# Designing an antibody Fv against a helix-turn-helix protein

The target is a helix-turn-helix protein from the Terrabacteria group: MIKSEPRLWLIEKRGANNQQEVASKAGIDRSFYSQIENGSRNPSVNTAKKIAKALNFEWTLFFNQYGGDRQQ

The starting Fv, numbered sequentially along each chain: VH: EVQLVESGGGLVQPGGSLRLSCAASGFTFSDYDMNWVRQAPGKGLEWVGEIESKDASYTTHYAESVKGRFTISRDDSKNSLYLQMNSLKTEDTAVYYCARLVVFGVGPGGPGQGLDPWGQGTTVTVSS VL: DIVMTQTPLSLSVTPGQPASISCKSSQSLVLSNGNGFLNWVLQKPGQSPQRLIYEVSKRSSGVPDRFSGSGSGTDFTLKISRVEAEDVGVYYCMQFIEPITFGQGTKLEIK

The two are predicted to dock like this:
């Protein structure tokens, strides 16, 4: 099995906030947010928008790594 | 085999109520957002609403034309999606489809994002 | 809501000839990495809709290679290189960046 890659860019966006604070603001389960952050789960477009709003970034960042070029 | 089967359609008078069901098999139902789409006779496809996965707290969204009258729910233990339709109008007459939304294109049923699969549909007729 | 506009709404084609269907969206559906939230859906007579093309240009499993999708930004095209009798039906484009919306549909018939 190919192991999922952590979303390091999302960890940076979270910054000083803890995962519970972000999940609460986005209206999703904390363990789900954690799985999205560590790469074992993928968000829907709706969930991506909720997280992006909570952390003030463009939700499209979730989809740039899927099927596209990566930043280094 | 990834499969969706709708049921519960029928004839109902304006102002009446009806509950549709959609039975899912061949995938981990609780992982996916589920959608209802309808098609009035001779018309195109119209999105009705969605219910998000368990991990997204089962959040629902509705088309404006049905908001306040229709309620989407799911029972992950039964792999079932539901549409409760209240205060039915003649313009609600349609074939109702359930469909699974795939966003990242992985999982049962093969690669591909979008609505896949679709059920066979169940017919609702709202008439005096 | 993102408005999806298809042209033509009806198309009559001699078997073996090409067909082309246009879909325009009111907002961009394609990300900077080329990833697109645009599907083509086919509904054959008497059948439920089925996904035909995903991610702008990728054929779903079992879809013949005479079907091809293309486009970027807000302009998308579905092409059938050689229309066959089994291709009759109504073709819809759809998006799922926002609450799902469909084009009006293009009815394909055989002359």
């Amino acid at each position: 099995m190919i192991k999922s890659e952590p979303r390091l860019w999302l960890i940076e966006k979270r910054g000083a906030n803890n995962q519970q604070e972000v999940a609460s603001k986005a209206g999703i389960d904390r363990s789900f947010y954690s799985q999205i952050e560590n790469g074992s789960r993928n968000p829907s477009v709706n969930t991506a928008k909720k997280i992006a709003k909570a952390l003030n970034f463009e939700w499209t960042l979730f989809f740039n790594q899927y099927g596209g070029d990566r930043q280094q | 085999e990834v499969q969706l089967v709708e049921s519960g359609g029928g004839l109902v008078q304006p102002g009446g109520s009806l509950r549709l069901s959609c039975a899912a098999s061949g995938f981990t139902f609780s992982d996916y957002d589920m959608n209802w789409v309808r098609q009035a006779p001779g018309k195109g496809l119209e999105w009705v609403g969605e219910i998000e996965s368990k991990d997204a707290s089962y959040t629902t969204h509705y088309a404006e034309s049905v908001k306040g009258r229709f309620t989407i729910s799911r029972d992950d233990s039964k792999n079932s999606l539901y549409l409760q339709m209240n205060s039915l109008k003649t313009e609600d007459t349609a074939v109702y489809y359930c469909a699974r939304l795939v966003v990242f294109g992985v999982g049962p049923g093969g690669p591909g994002q979008g609505l896949d699969p679709w059920g066979q549909g169940t017919t609702v007729t709202v008439s005096s | 809501d993102i408005v999806m506009t298809q042209t033509p709404l009806s198309l009559s084609v001699t078997p073996g000839q090409p067909a082309s269907i246009s879909c325009k969206s009111s907002q961009s559906l394609v990300l900077s990495n080329g990833n697109g939230f645009l599907n083509w859906v086919l509904q054959k007579p008497g059948q439920s809709p089925q996904r035909l093309i995903y991610e702008v240009s990728k054929r779903s499993s079992g879809v013949p290679d005479r079907f091809s999708g293309s486009g970027s930004g807000t302009d998308f095209t579905l092409k059938i290189s050689r229309v066959e009798a089994e291709d009759v039906g109504v073709y819809y484009c759809m998006q799922f960046i926002e609450p799902i919306t469909f084009g009006q549909g293009t009815k394909l018939e055989i002359k």

All structures here are computer-generated, and the effects on binding are predicted from them rather than measured.

## Round 1

What does light F37→W, in CDR-L1, do to the starting design?

Predicted binding is weaker. Light F37 rests against target V45 and F63, a hydrophobic patch that may lack room for an indole. The mutant cannot be placed reliably, so crowding is only an inference.

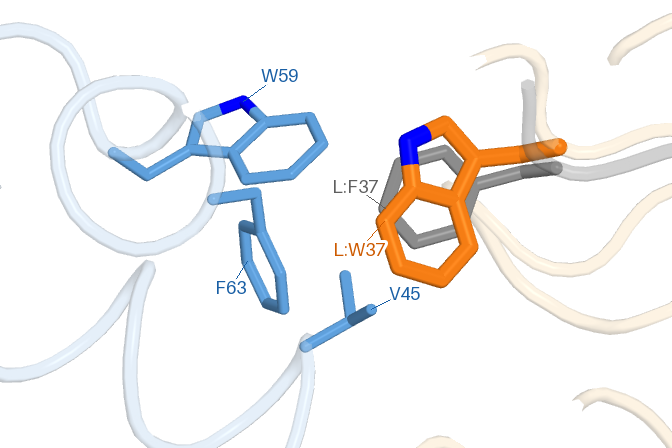
Light F37→W overlaid on the earlier pose, with the old side chain gray, the new one orange and target V45, W59 and F63 blue. In every panel, a dashed line is a polar contact in that particular model; only those that persist from model to model count as bonds in the text.

## Round 2

How does heavy G105→A, in CDR-H3, fare?

Predicted binding is essentially unchanged. The glycine has no lasting contact with the target, and alanine only grazes target N42. The starting sequence remains the working design.

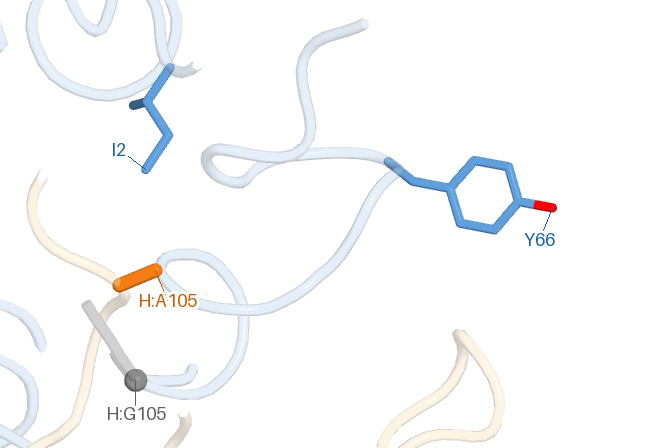
Heavy G105→A, shown with target I2 and Y66.

## Round 3

What follows from heavy D33→L/E52→N, in CDR-H1 and CDR-H2?

The pair is predicted to weaken binding greatly. Heavy D33 only brushes target S44, but heavy E52 lies against target N46, hydrogen-bonds to it and forms a salt bridge with target K50. Losing that charge pairing is a plausible cause, although the mutations are not separated and the mutant's pose is uncertain.

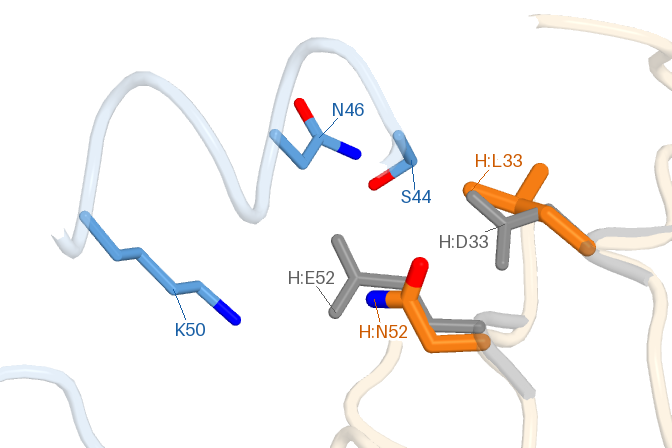
Heavy D33→L/E52→N overlaid on the earlier pose, with target S44, N46 and K50.

## Round 4

What is the effect of light F37→Y?

This mutant is inferior by the score and has no dependable pose. Tyrosine keeps the ring that meets target V45 and F63 but adds a hydroxyl, which may be costly to bury among nonpolar side chains.

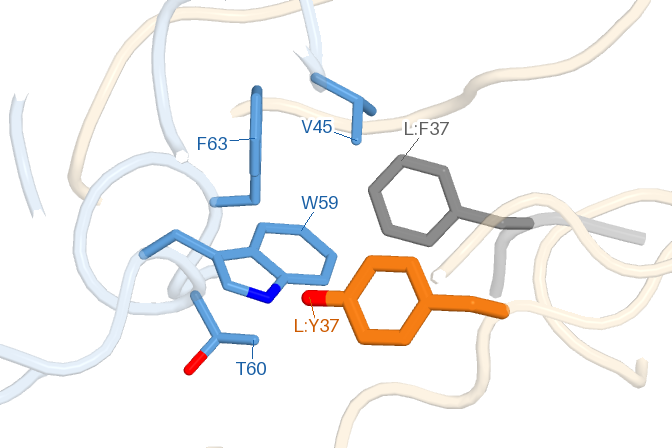
Light F37→Y, shown with target V45, W59, T60 and F63.

## Round 5

How does the complex respond to heavy E52→R/light L31→F?

The mutations are predicted to destabilize it severely. Arginine reverses the charge facing target K50, while phenylalanine enlarges a CDR-L1 residue that sits against target T60 and F63. Repulsion or crowding could be responsible, but no trustworthy pose emerges to distinguish them.

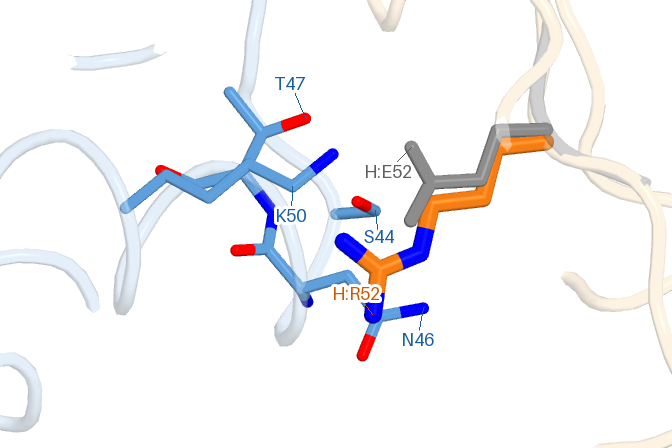
Heavy E52→R overlaid on the earlier pose, with target S44, N46, T47 and K50.

## Round 6

What happens with heavy E52→L alone?

It is predicted to weaken binding. The new contacts are uncertain, but leucine's side chain can neither hydrogen-bond to target N46 nor pair with target K50, which suggests that this polar site depends on the carboxylate.

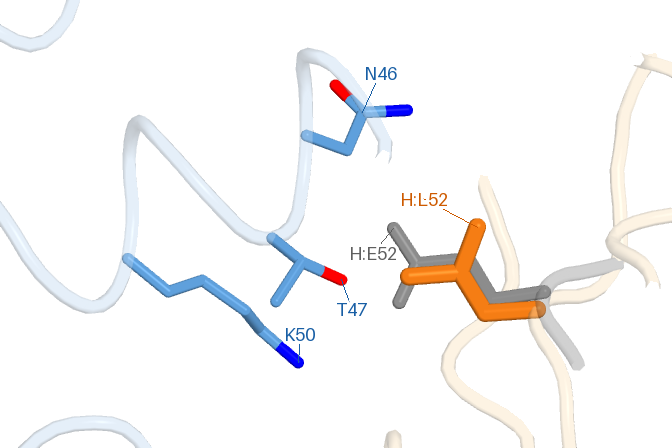
Heavy E52→L, shown with target N46, T47 and K50.

## Round 7

What does heavy G105→R/Q113→E do in CDR-H3?

Predicted binding is much stronger, and both mutations enter the working design. Where glycine had no steady partner, heavy R105 makes a backbone-to-backbone hydrogen bond with target N42. Heavy position 113 has no persistent contact before or after.

The pose also shifts. The backbones of heavy A56 and G107 gain hydrogen bonds to target K50 and N42, respectively, and heavy T59 settles against K50. Heavy V103 loses its packing with target F63, as does heavy F104 with target N42 and P43. The gain may reflect this reseating, and neither mutation can be credited alone.

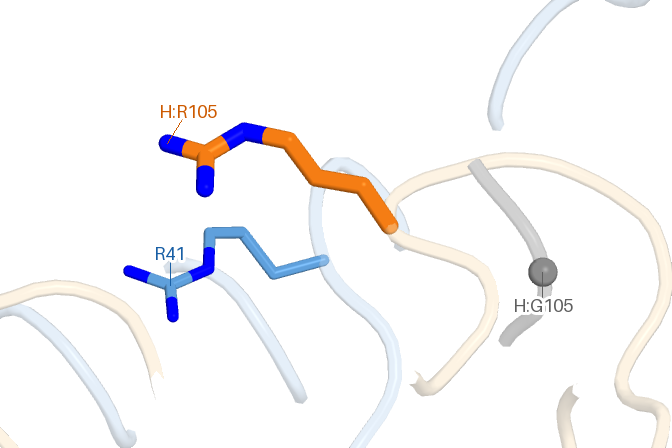
Heavy G105→R near target R41, with the earlier binder overlaid on the mutant's pose.

## Round 8

How does light F37→V compare with the working design?

It is far inferior by the score. Light F37 now touches target V45, W59 and F63, and valine is probably too short to span them, though its pose is unresolved. With tryptophan and tyrosine also disfavored, phenylalanine seems to match this patch in both size and polarity.

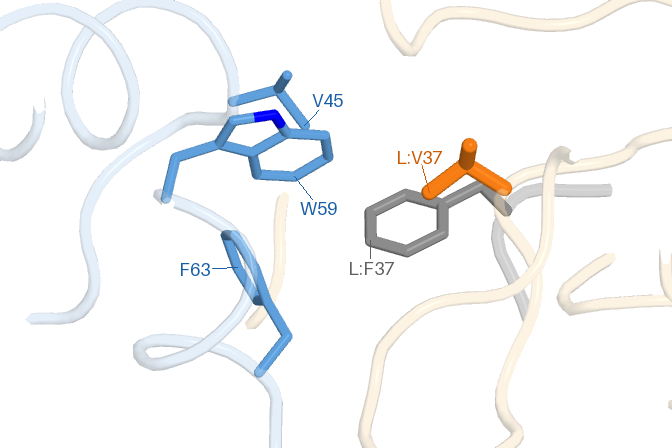
Light F37→V, shown with target V45, W59 and F63.

## Round 9

What comes of heavy D55→H, in CDR-H2?

The modelled interface improves, and the mutation is kept. Aspartate forms a salt bridge with target R41 but also lies near the negative charge of target D29. Histidine gives up the bridge and adds a hydrogen bond to D29, retaining the backbone bond to that residue and the packing against target F32. Heavy T59 stops packing against target K50. Relief of charge repulsion plausibly outweighs these losses.

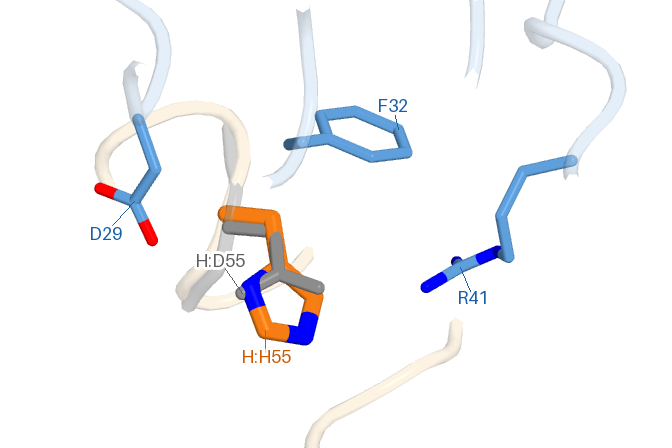
Heavy D55→H, shown with target D29, F32 and R41.

## Round 10

How does heavy E50→Y/light F96→Y, in CDR-H2 and CDR-L3, turn out?

The modelled interface deteriorates sharply. Heavy E50 hydrogen-bonds to target N46, which its replacement hardly reaches. Light Y96 skims target V45, as phenylalanine does, and also target R70. Hydrogen bonds vanish from heavy H55, heavy A56 and light N35 to target D29, K50 and F63, respectively. The added bulk may disturb the wider polar network, with either mutation contributing.

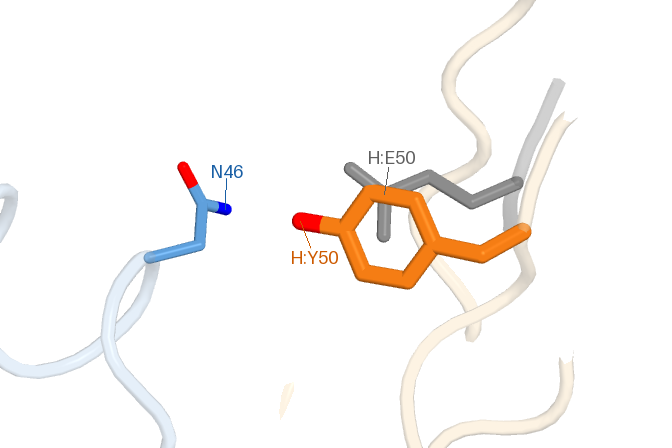
Heavy E50→Y, shown with target N46.

## Round 11

What does heavy T59→A change in CDR-H2?

The score is about level, so threonine stays. Its hydrogen bond to target K50 gives way to a glancing contact. Heavy H55 and A56 also lose hydrogen bonds to target D29 and K50, while heavy V106 gains packing against target S4. The lost bonds may be worth little, or the new contact may offset them.

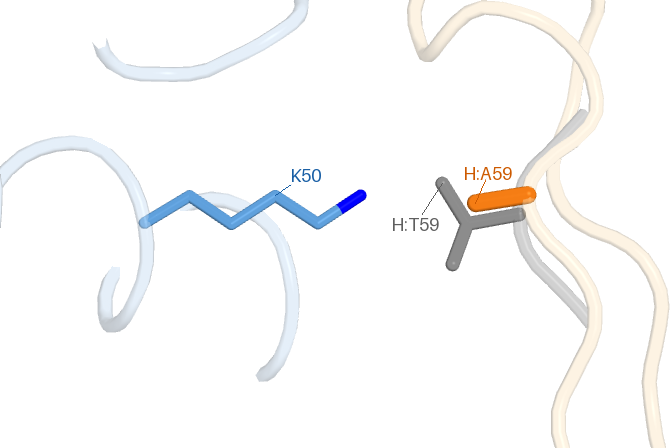
Heavy T59→A, shown with target K50.

## Round 12

How does heavy V103→T, in CDR-H3, affect the prediction?

Predicted binding is much weaker. Both side chains lie against target S44, so the contacts do not explain the drop. One possibility is the cost of burying a hydroxyl in place of a methyl group.

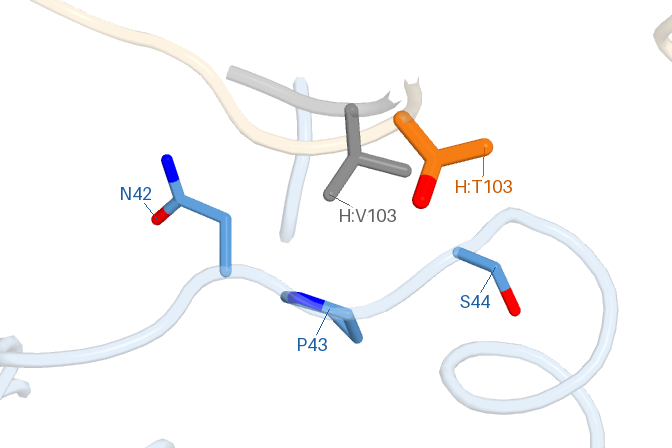
Heavy V103→T, shown with target N42, P43 and S44.

## Round 13

What results from heavy S57→L, in CDR-H2?

Predicted binding holds roughly steady, and serine is retained. Leucine trades a hydrogen bond to the backbone of target G27 for packing along target G27, I28 and D29, while heavy H55 loses a hydrogen bond to D29. Gains and losses appear to cancel.

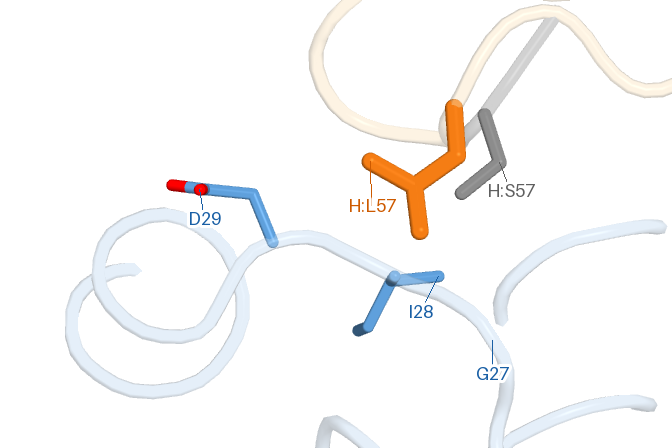
Heavy S57→L, shown with target G27, I28 and D29.

## Round 14

What about the neighboring mutation, heavy A56→L?

It is predicted to destabilize the complex markedly. Leucine presses against target F32, N46, T47 and K50, but heavy positions 56 and 59 lose their hydrogen bonds to K50. Those bonds also disappear in round 11 without a net penalty, so the likelier problem is nonpolar bulk crowding a largely polar site.

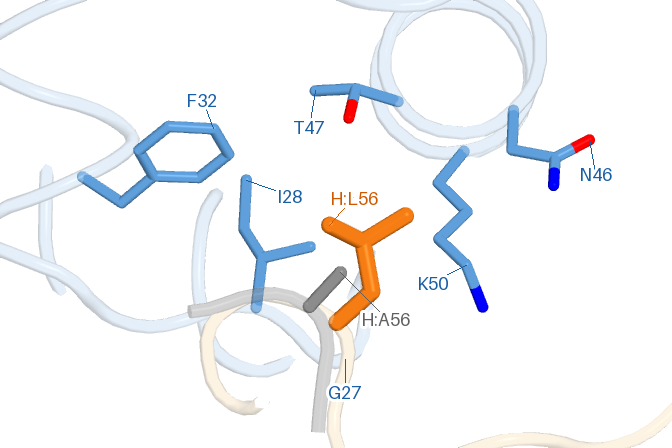
Heavy A56→L, shown with target G27, I28, F32, N46, T47 and K50.

## Round 15

How does light N35→Y, in CDR-L1, perform?

It is predicted to strengthen binding and joins the working design. Asparagine's hydrogen bond to the backbone of target F63 is exchanged for packing against target F63 and Y66, aromatic neighbors that probably suit another ring. New contacts elsewhere may also help: the heavy D31 backbone hydrogen-bonds to target R41, light N33 bonds to the backbone of target N64, and light E98 forms a salt bridge with target K49.

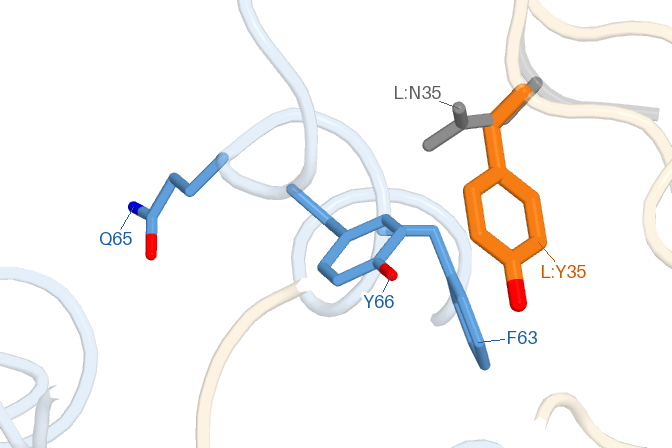
Light N35→Y, shown with target F63, Q65 and Y66.

## Round 16

What is the outcome of heavy E52→H?

By the score, the mutant is far inferior. Histidine keeps the packing against target N46 and hydrogen-bonds to both N46 and K50, but the salt bridge is gone. Heavy P108 gains contact with target I2, and heavy D31 loses its bond to target R41. Hydrogen bonding alone seems unable to replace the negative charge.

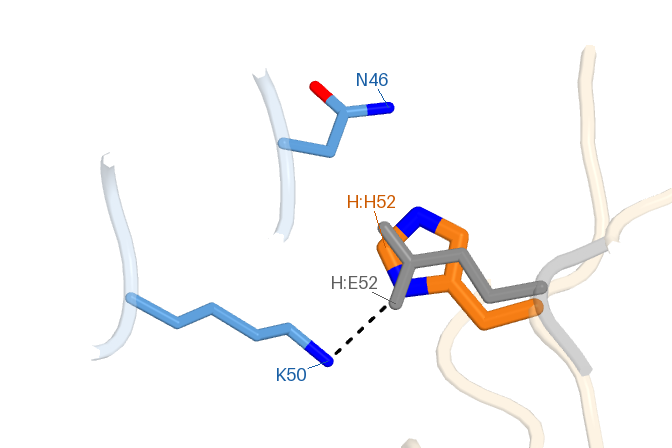
Heavy E52→H, shown with target N46 and K50.

## Round 17

What does heavy D31→Y/E52→N do across CDR-H1 and CDR-H2?

Predicted binding is far weaker, and the mutant has no reliable placement. Tyrosine adds bulk where the heavy D31 backbone meets target R41, and asparagine removes the charge facing target K50. The result fits the other replacements of heavy E52, though the tyrosine may share responsibility.

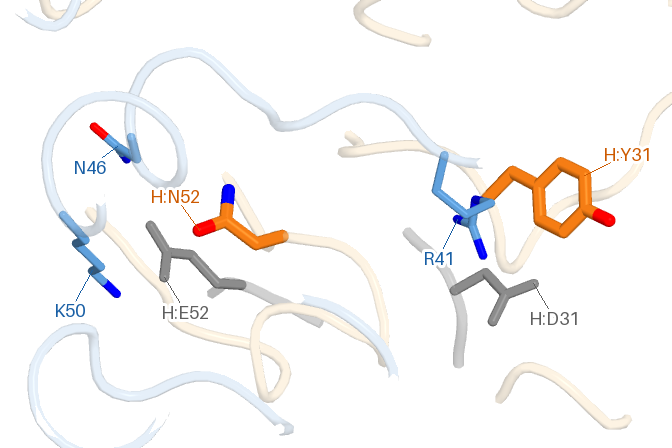
Heavy D31→Y/E52→N overlaid on the earlier pose, with target R41, N46 and K50.

## The resulting design

The best design carries heavy D55→H/G105→R/Q113→E and light N35→Y. It is far superior to the start by the score, and its interface is modelled with confidence.

Its sequence is: VH: EVQLVESGGGLVQPGGSLRLSCAASGFTFSDYDMNWVRQAPGKGLEWVGEIESKHASYTTHYAESVKGRFTISRDDSKNSLYLQMNSLKTEDTAVYYCARLVVFRVGPGGPGEGLDPWGQGTTVTVSS VL: DIVMTQTPLSLSVTPGQPASISCKSSQSLVLSNGYGFLNWVLQKPGQSPQRLIYEVSKRSSGVPDRFSGSGSGTDFTLKISRVEAEDVGVYYCMQFIEPITFGQGTKLEIK

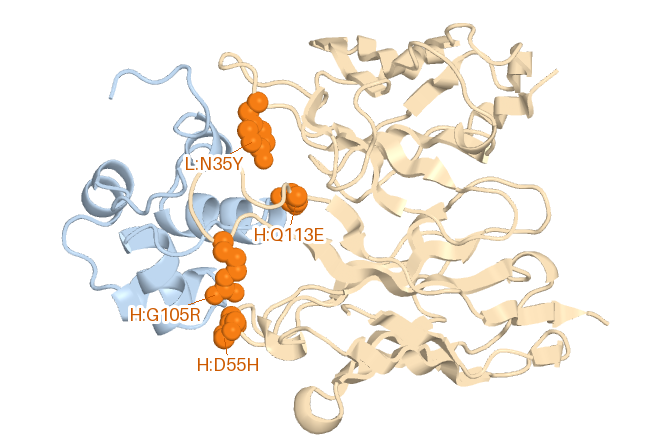
The whole final complex, with the target pale blue, the binder pale orange and side chains that differ from the start as orange spheres.

## What this target wants

On the light chain, the predictions favor hydrophobic cover for target V45, W59, F63 and Y66. Phenylalanine is preferred at light 37 and tyrosine at light 35, with light L31, F96 and I97 completing the patch.

On the heavy chain, they favor glutamate at 52 facing target N46 and K50, alongside E50 and a small residue at 56. Histidine is preferred to aspartate at heavy 55, beside target D29. In CDR-H3, they favor V103 and the R105/E113 combination, with the loop's backbone bonding to target R41 and N42.

The predictions argue against removing the charge of heavy E52, resizing light F37, adding a hydroxyl at light 37 or heavy 103, and placing a bulky residue at heavy 56, even when it touches more of the target.